Side-chain swaps in a minibinder against PipB2

The target was the secreted effector protein PipB2 from Streptomyces lavendulae: MELRAADPEAAHWPARRLEDGSPYGADLRGAVLDGADLVSAELHGTDARGARLRGARIMGASLLDTDLRGADLSGARLRENFFEVLLDDETRVAGLTGTVFGPARLEDPAGTHHALTGADLEDWLRSRGATASVIAPLGPRRP

The starting design was a 66-residue minibinder: MSKLEGKTKKERLEFIYDRLIDAIEGLIFSVKKAIERGDDEDTEELMNFLKDALKSLERLKKEIEQ

Here is the predicted structure of the unmutated complex.
């Protein structure tokens, strides 16, 4: 059984660069990925500011440490995503559906970050038109 | 994001690795629940997500060790 790749050309995405020049994740700033098949994509560490992901299929993709400020996820389809991302008031999620694992972080206009966990993340998403549920981790998974 | 400011690539990847382990545990639980309710299509989909996440974990480990 072969692993499904969301994009067979994923290795060709520009690398995000840290201050010391080290590659870290992908640079998708402003990318137009409407309707893209990103199922199970490795998007951790990605700079996706201003990316368009309208109606994209993102089920199972890892978004750990992904920057989604200003991104448009309207109508995106999620399922069991690792959604530890950075959001702001410009991030659009109207019509986004599915299930995610949090937490996320929300940057306010003053540049202050606020943690959105569990119900807070769910409320934030739903208040902006998403139909999404936040999955709690396993019960007391680290007693 | 701000927790990682100033961190080396290796330190950032180690952070992601730890977070991915926690997420995989949640995905394993979701697979278990799908099996218990007999939902074969959902089980297959979730198993594929799990396999992909485990491959990501393996790639991260190799990258951290380089």
């Amino acid at each position: 059984m072969e692993l499904r790749a969301a994009d067979p050309e994923a290795a060709h995405w520009p690398a995000r660069r840290l201050e010391d020049g080290s590659p870290y994740g992908a640079d998708l700033r402003g990318a137009v990925l409407d309707g893209a098949d990103l199922v199970s994509a490795e998007l951790h560490g990605t700079d996706a500011r201003g990316a368009r992901l309208r109606g994209a299929r993102i089920m199972g993709a890892s978004l750990l440490d992904t920057d989604l400020r200003g991104a448009d996820l309207s109508g995106a389809r999620l399922r069991e995503n690792f959604f530890e991302v950075l959001l702001d008031d410009e991030t659009r999620v109207a019509g986004l559906t599915g299930t995610v694992f949090g937490p996320a972080r929300l940057e306010d206009p003053a540049g202050t970050h606020h943690a959105l966990t569990g119900a807070d993340l769910e409320d934030w998403l739903r208040s902006r038109g998403a139909t999404a549920s936040v999955i709690a981790p396993l019960g007391p998974r680290r007693p | 994001m701000s927790k990682l400011e100033g961190k080396t690539k290796k330190e950032r990847l180690e952070f992601i690795y730890d977070r991915l382990i926690d997420a995989i545990e949640g995905l394993i639980f979701s697979v278990k629940k799908a099996i218990e309710r007999g939902d074969d299509e959902d089980t297959e989909e979730l198993m594929n997500f799990l396999k992909d996440a485990l491959k990501s974990l393996e790639r991260l480990k190799k990258e951290i060790e380089q």

The site was formed mostly by target loops. The binder's first helix ran from target Y24 past L64 and F82 to E80, while its second lay along target H44, E42, S40 and R79. All structures and outcomes described here are unverified predictions from a structural model. Each design was built on and compared with the reference, the best so far, initially the starting design.

The first design carried L27I/D52S. Binder L27 had rested against target E80 and F82, and D52 had hydrogen-bonded to target S40. In a word, the prediction was worse, and both swaps were dropped. I27 only grazed target E80, S52 only grazed S40, and binder L20 and A53 lost F82. Either swap could have loosened the fit.

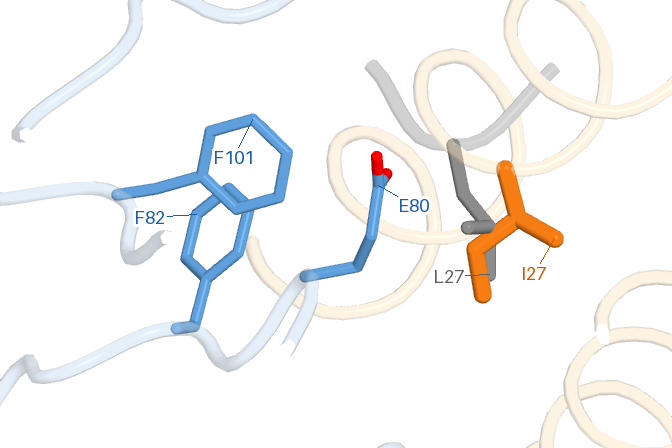
L27I near target E80, F82 and F101, with the old side chain gray, the new one orange and target residues blue. Here and below, any dashes link polar atoms that lie close in one sampled model; some don't hold up in repeat predictions, and the text doesn't count them.

M1P replaced a terminal residue with no steady target contact. In its presence, predicted binding appeared unaffected, and the reference stood. Proline found no partner either, which probably explained the indifference.

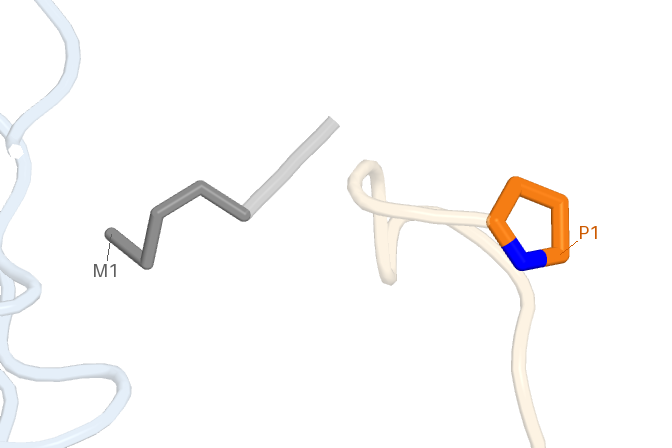
M1P, with the old binder superimposed on the new pose and no target residue close enough to draw.

Next came I16T/N48S/F49W. Binder I16 had touched target Y24, H44, L64 and D65, F49 had covered target M59, G60, R79 and E80, and N48 had no partner. The binder was now predicted to bind less readily, and the swaps were discarded. W49 kept the same neighbors, while T16 hydrogen-bonded to target Y24 and lost D65. A polar group amid hydrophobic packing or the larger ring may have been costly.

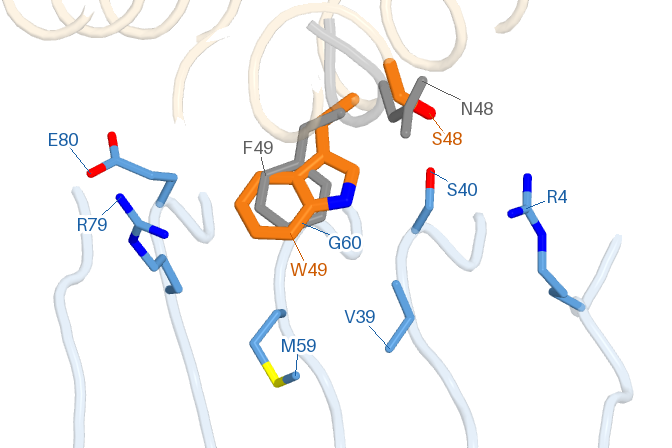
F49W and N48S near target S40, M59, G60, R79 and E80.

R19N/L27F altered binder R19, which lay against target L64 and formed a salt bridge with E84, together with L27 beside target E80 and F82. The computed verdict was worse, leaving the reference unchanged. The short, neutral N19 kept target L64 but lost E84, and F27 scarcely reached E80. Both losses plausibly contributed.

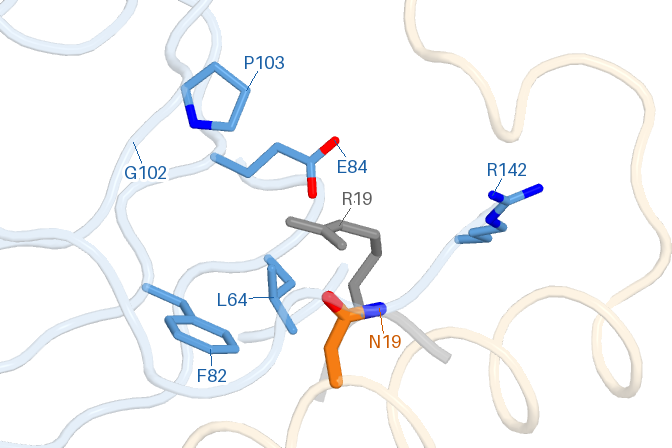
R19N near target L64, F82 and E84.

In K9Q/G26L, the original lysine had touched target L18, S22 and P23, hydrogen-bonding to the P23 backbone, while the glycine had only brushed target F101 and L138. With these swaps, predicted binding appeared enhanced, and this design became the reference. Q9 retained the hydrogen bond, and L26 settled against target F101. Leucine offers more nonpolar surface and favors a helix more than glycine, a plausible benefit, although neither swap was tested alone.

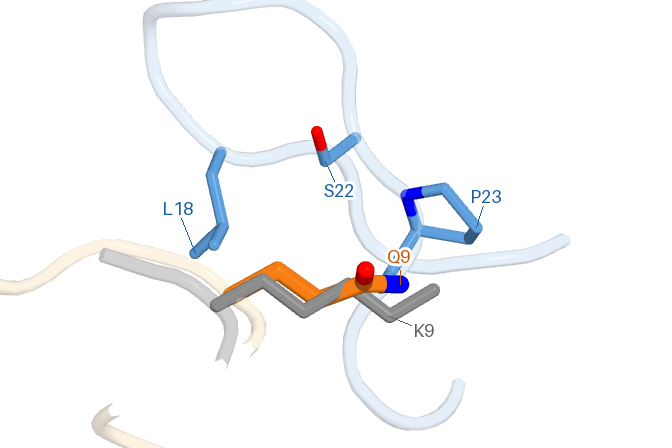
K9Q near target L18, S22 and P23.

R37A/S56Y removed a positive charge near target R79 and a serine hydrogen-bonded to target E42. This binder was expected to bind far less readily and was set aside. It could not be placed reliably on the target. Since relieving charge repulsion should be harmless, crowding by tyrosine was the likelier, unproven, cause.

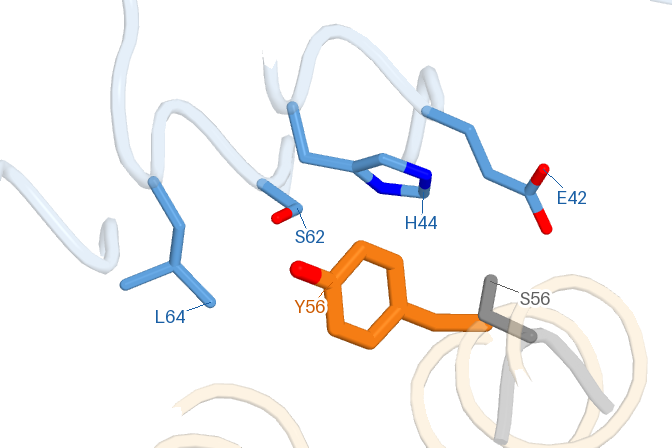
S56Y near target E42, H44, S62 and L64, with the variant superimposed on the earlier pose.

I16V shortened a side chain then touching target Y24, H44 and L64. The prediction was, in a word, neutral, and isoleucine stayed. Valine reached the same residues, suggesting that a slightly smaller hydrophobic group sufficed.

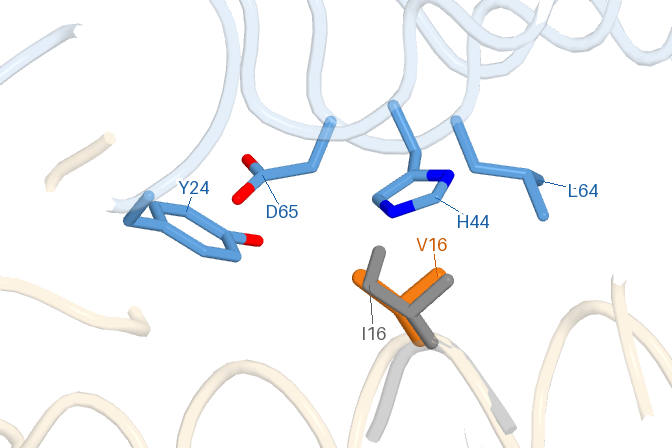
I16V near target Y24, H44, L64 and D65.

E25A removed a glutamate in marginal contact with target R141. Modelled binding appeared unaffected, and the swap was not retained. Alanine made no lasting contact, so the glutamate had probably contributed little.

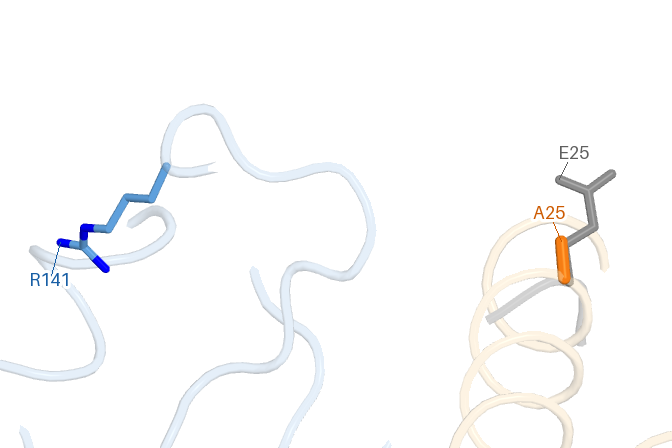
E25A near target R141.

R12E/L20M/D22E changed three first-helix residues. Binder R12 had leaned on target L18 and Y24 near the like-charged R16, L20 had touched target L64 and F82, and D22 had formed a salt bridge with target R141. The binder was now predicted to bind far less readily, and the reference stood. No dependable complex emerged to show why, although glutamate at position 12 could have been repelled by nearby target D65.

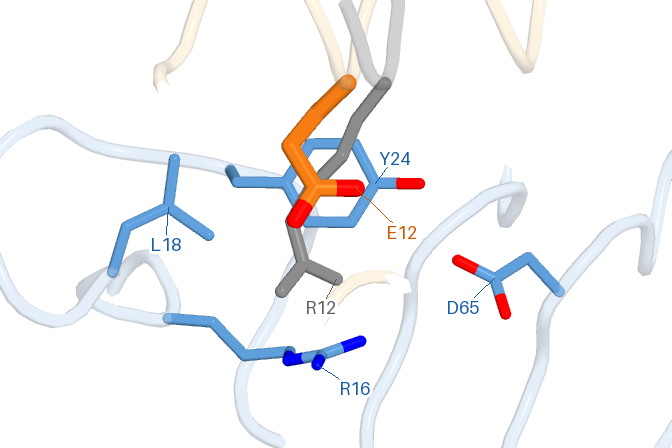
R12E near target R16, L18, Y24 and D65.

L20M was then made alone, again at the contact with target L64 and F82. The computed verdict was better, and it became the reference. Methionine kept both partners, while binder I24, L27 and S30 gained packing against target F82, F101 and E80, respectively. Its flexible, unbranched chain may have let the helix seat more closely. This also implicated R12E, D22E or their combination with it in the preceding result.

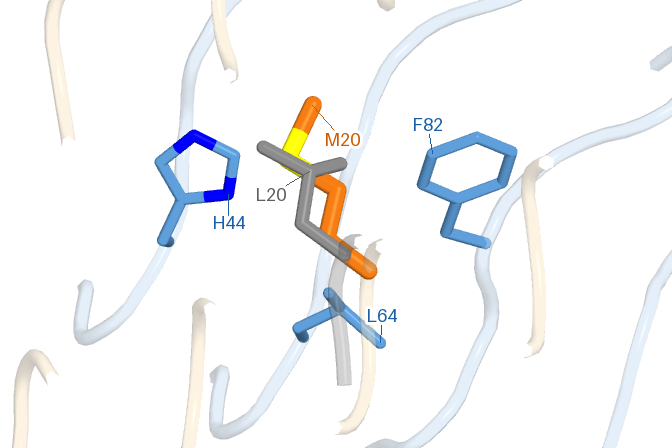
L20M near target H44, L64 and F82.

In F15Y/A23G/E25D, binder F15 had grazed target E84, A23 had rested on target F82, and E25 had no steady partner. In their presence, predicted binding appeared enhanced, and all three entered the reference. The Y15 hydroxyl hydrogen-bonded to target E84, G23 only skimmed F82 and F101, and D25 remained free. The new bond may have outweighed the loss of F82 contact by binder L27 and A53, but the swaps were not separated.

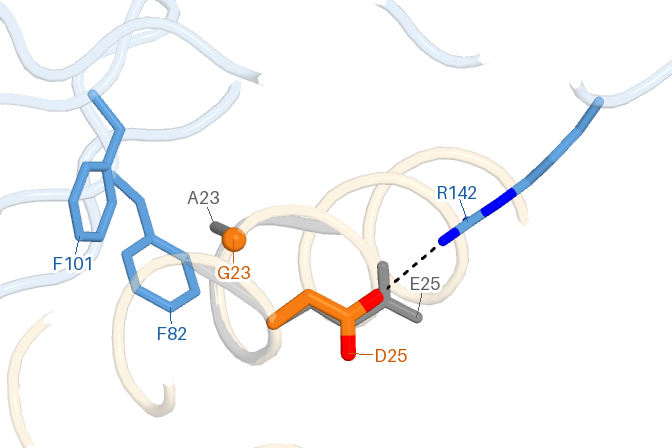
A23G and E25D near target F82, F101 and R142.

G23V added a branched side chain where glycine had skimmed target F82 and F101. The binder was expected to bind less readily, so glycine stayed. V23 met target F82, as did binder R19, D22 and L26, but M20 lost F82 and L27 lost F101. The added bulk seemed to displace more useful packing.

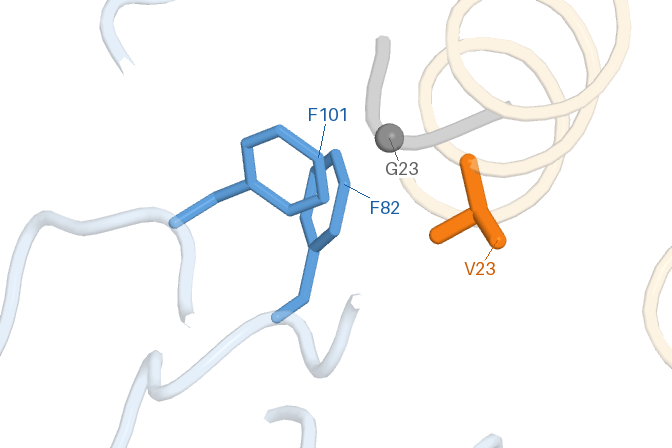
G23V near target F82 and F101.

K7L/Q9N/L27T followed. Binder K7 had brushed target L18, Q9 had touched target S22 and bonded to the P23 backbone, and L27 had lain against target E80 and F101. The prediction was far worse, and none was kept. L7 had no partner, N9 preserved the backbone bond, and T27 hydrogen-bonded to target E80 but lost F101. Binder M20 also left target L64 and F82, suggesting that the new polar contact could not repay the lost hydrophobic packing.

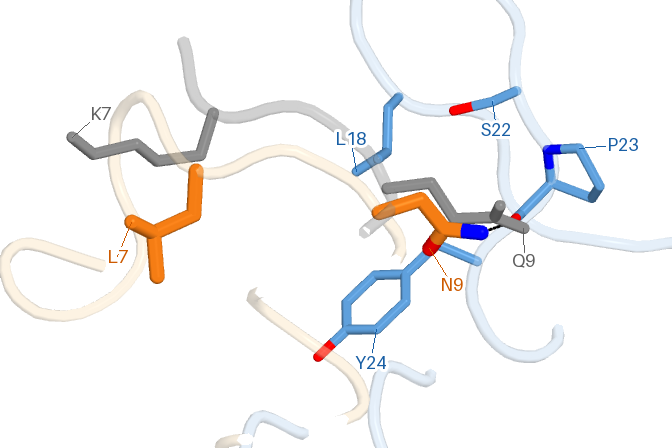
Q9N and K7L near target L18, S22, P23 and Y24.

S30K/F49I replaced the serine hydrogen-bonded to target E80 and the ring covering target M59, G60 and R79. With these swaps, modelled binding appeared greatly diminished, and the reference stood. K30 touched target E80 and I135 without the hydrogen bond, while I49 reached R79 and E80 but not M59 or G60. Losing either the bond or the broad aromatic face could have been responsible.

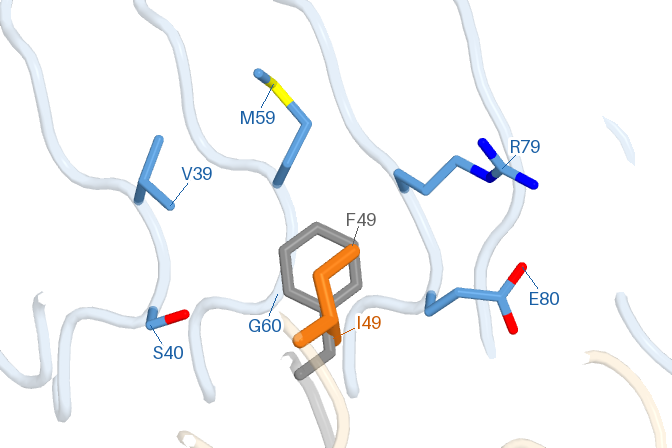
F49I near target M59, G60, R79 and E80.

R12M/E45R changed the arginine lying on target L18 and Y24 and the glutamate salt-bridged to target R79. This binder was predicted to bind far less readily and was discarded. M12 kept both packing partners, whereas R45 put a positive charge against target R79. Turning attraction into repulsion was the more evident explanation.

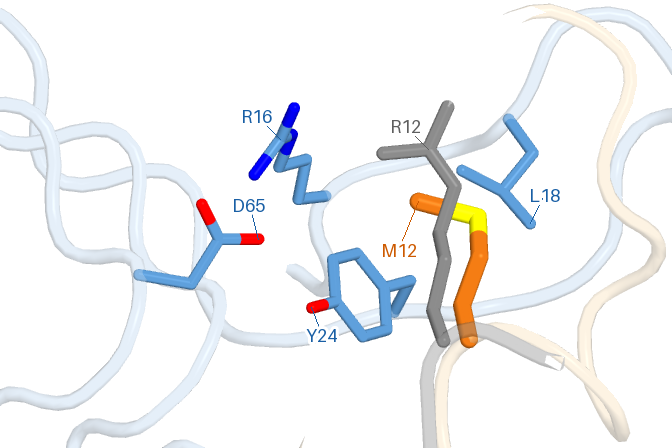
R12M near target R16, L18, Y24 and D65.

In Y15D/F49K/L60V, binder Y15 had bonded to target E84, F49 had covered target M59, G60 and R79, and L60 had touched target H44. The computed verdict was far worse, and the reference was retained. The model found no convincing arrangement. Aspartate near target E84 and lysine near R79 would each have confronted a like charge, which may explain the result.

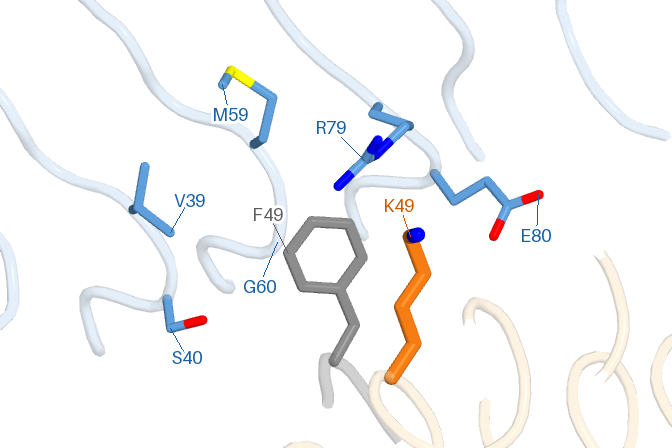
F49K near target M59, G60, R79 and E80.

L46F/D52Y/R59K altered the second helix, where L46 had touched target E80, D52 had hydrogen-bonded to target S40, and R59 had formed a salt bridge with target E42. In their presence, predicted binding appeared greatly diminished, and they were dropped. The binding position was too uncertain to interpret, though two new rings may have crowded the interface.

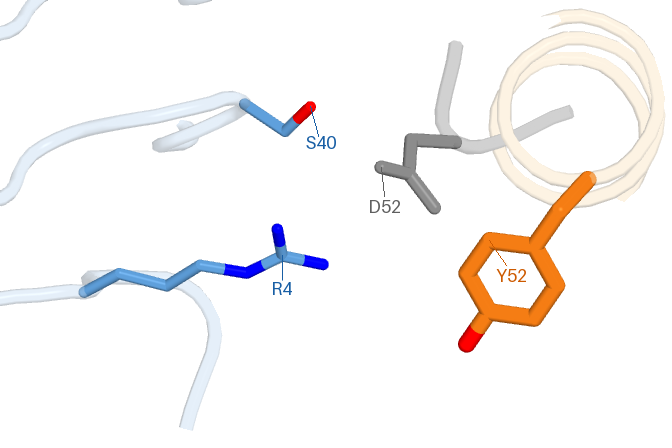
D52Y near target R4 and S40, with the variant superimposed on the earlier pose.

The best design overall carried K9Q/F15Y/L20M/A23G/E25D/G26L. It was predicted to bind far better than the start, with a confidently modelled interface, and had this sequence: MSKLEGKTQKERLEYIYDRMIDGIDLLIFSVKKAIERGDDEDTEELMNFLKDALKSLERLKKEIEQ

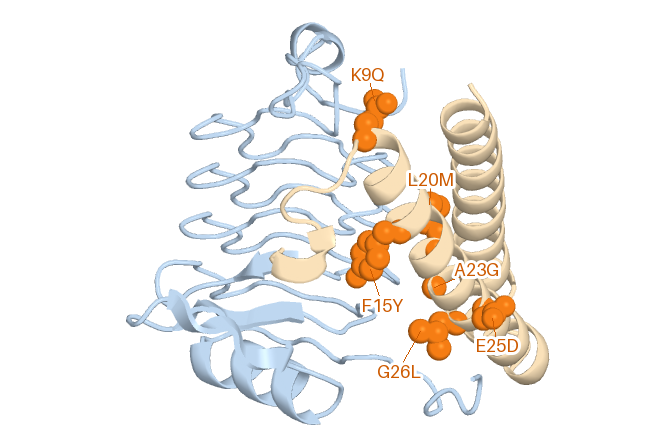
The final complex, with the target pale blue, the binder pale orange and side chains differing from the start as orange spheres.

For this target, the predictions favored a hydrophobic first-helix face: isoleucine or valine at binder position 16 against target H44 and L64, methionine at 20 against L64 and F82, and leucines at 26 and 27 against F101. Position 23 did better as glycine than valine. On the second helix, they favored phenylalanine at 49 over target M59, G60 and R79.

Around this core, the favored design paired binder Y15 and R19 with target E84, binder S30 with target E80, binder D42 and E45 with target R79, binder D52 with target S40, and binder S56 and R59 with target E42. Binder Q9 bonded to the target P23 backbone, and R12 lay on target L18 and Y24, while positions 1 and 25 tolerated the swaps tried. The predictions argued against like charges facing target R79 or E84, large rings at binder 52 or 56, and replacing L27 or F49, although these cautions all came from combined swaps.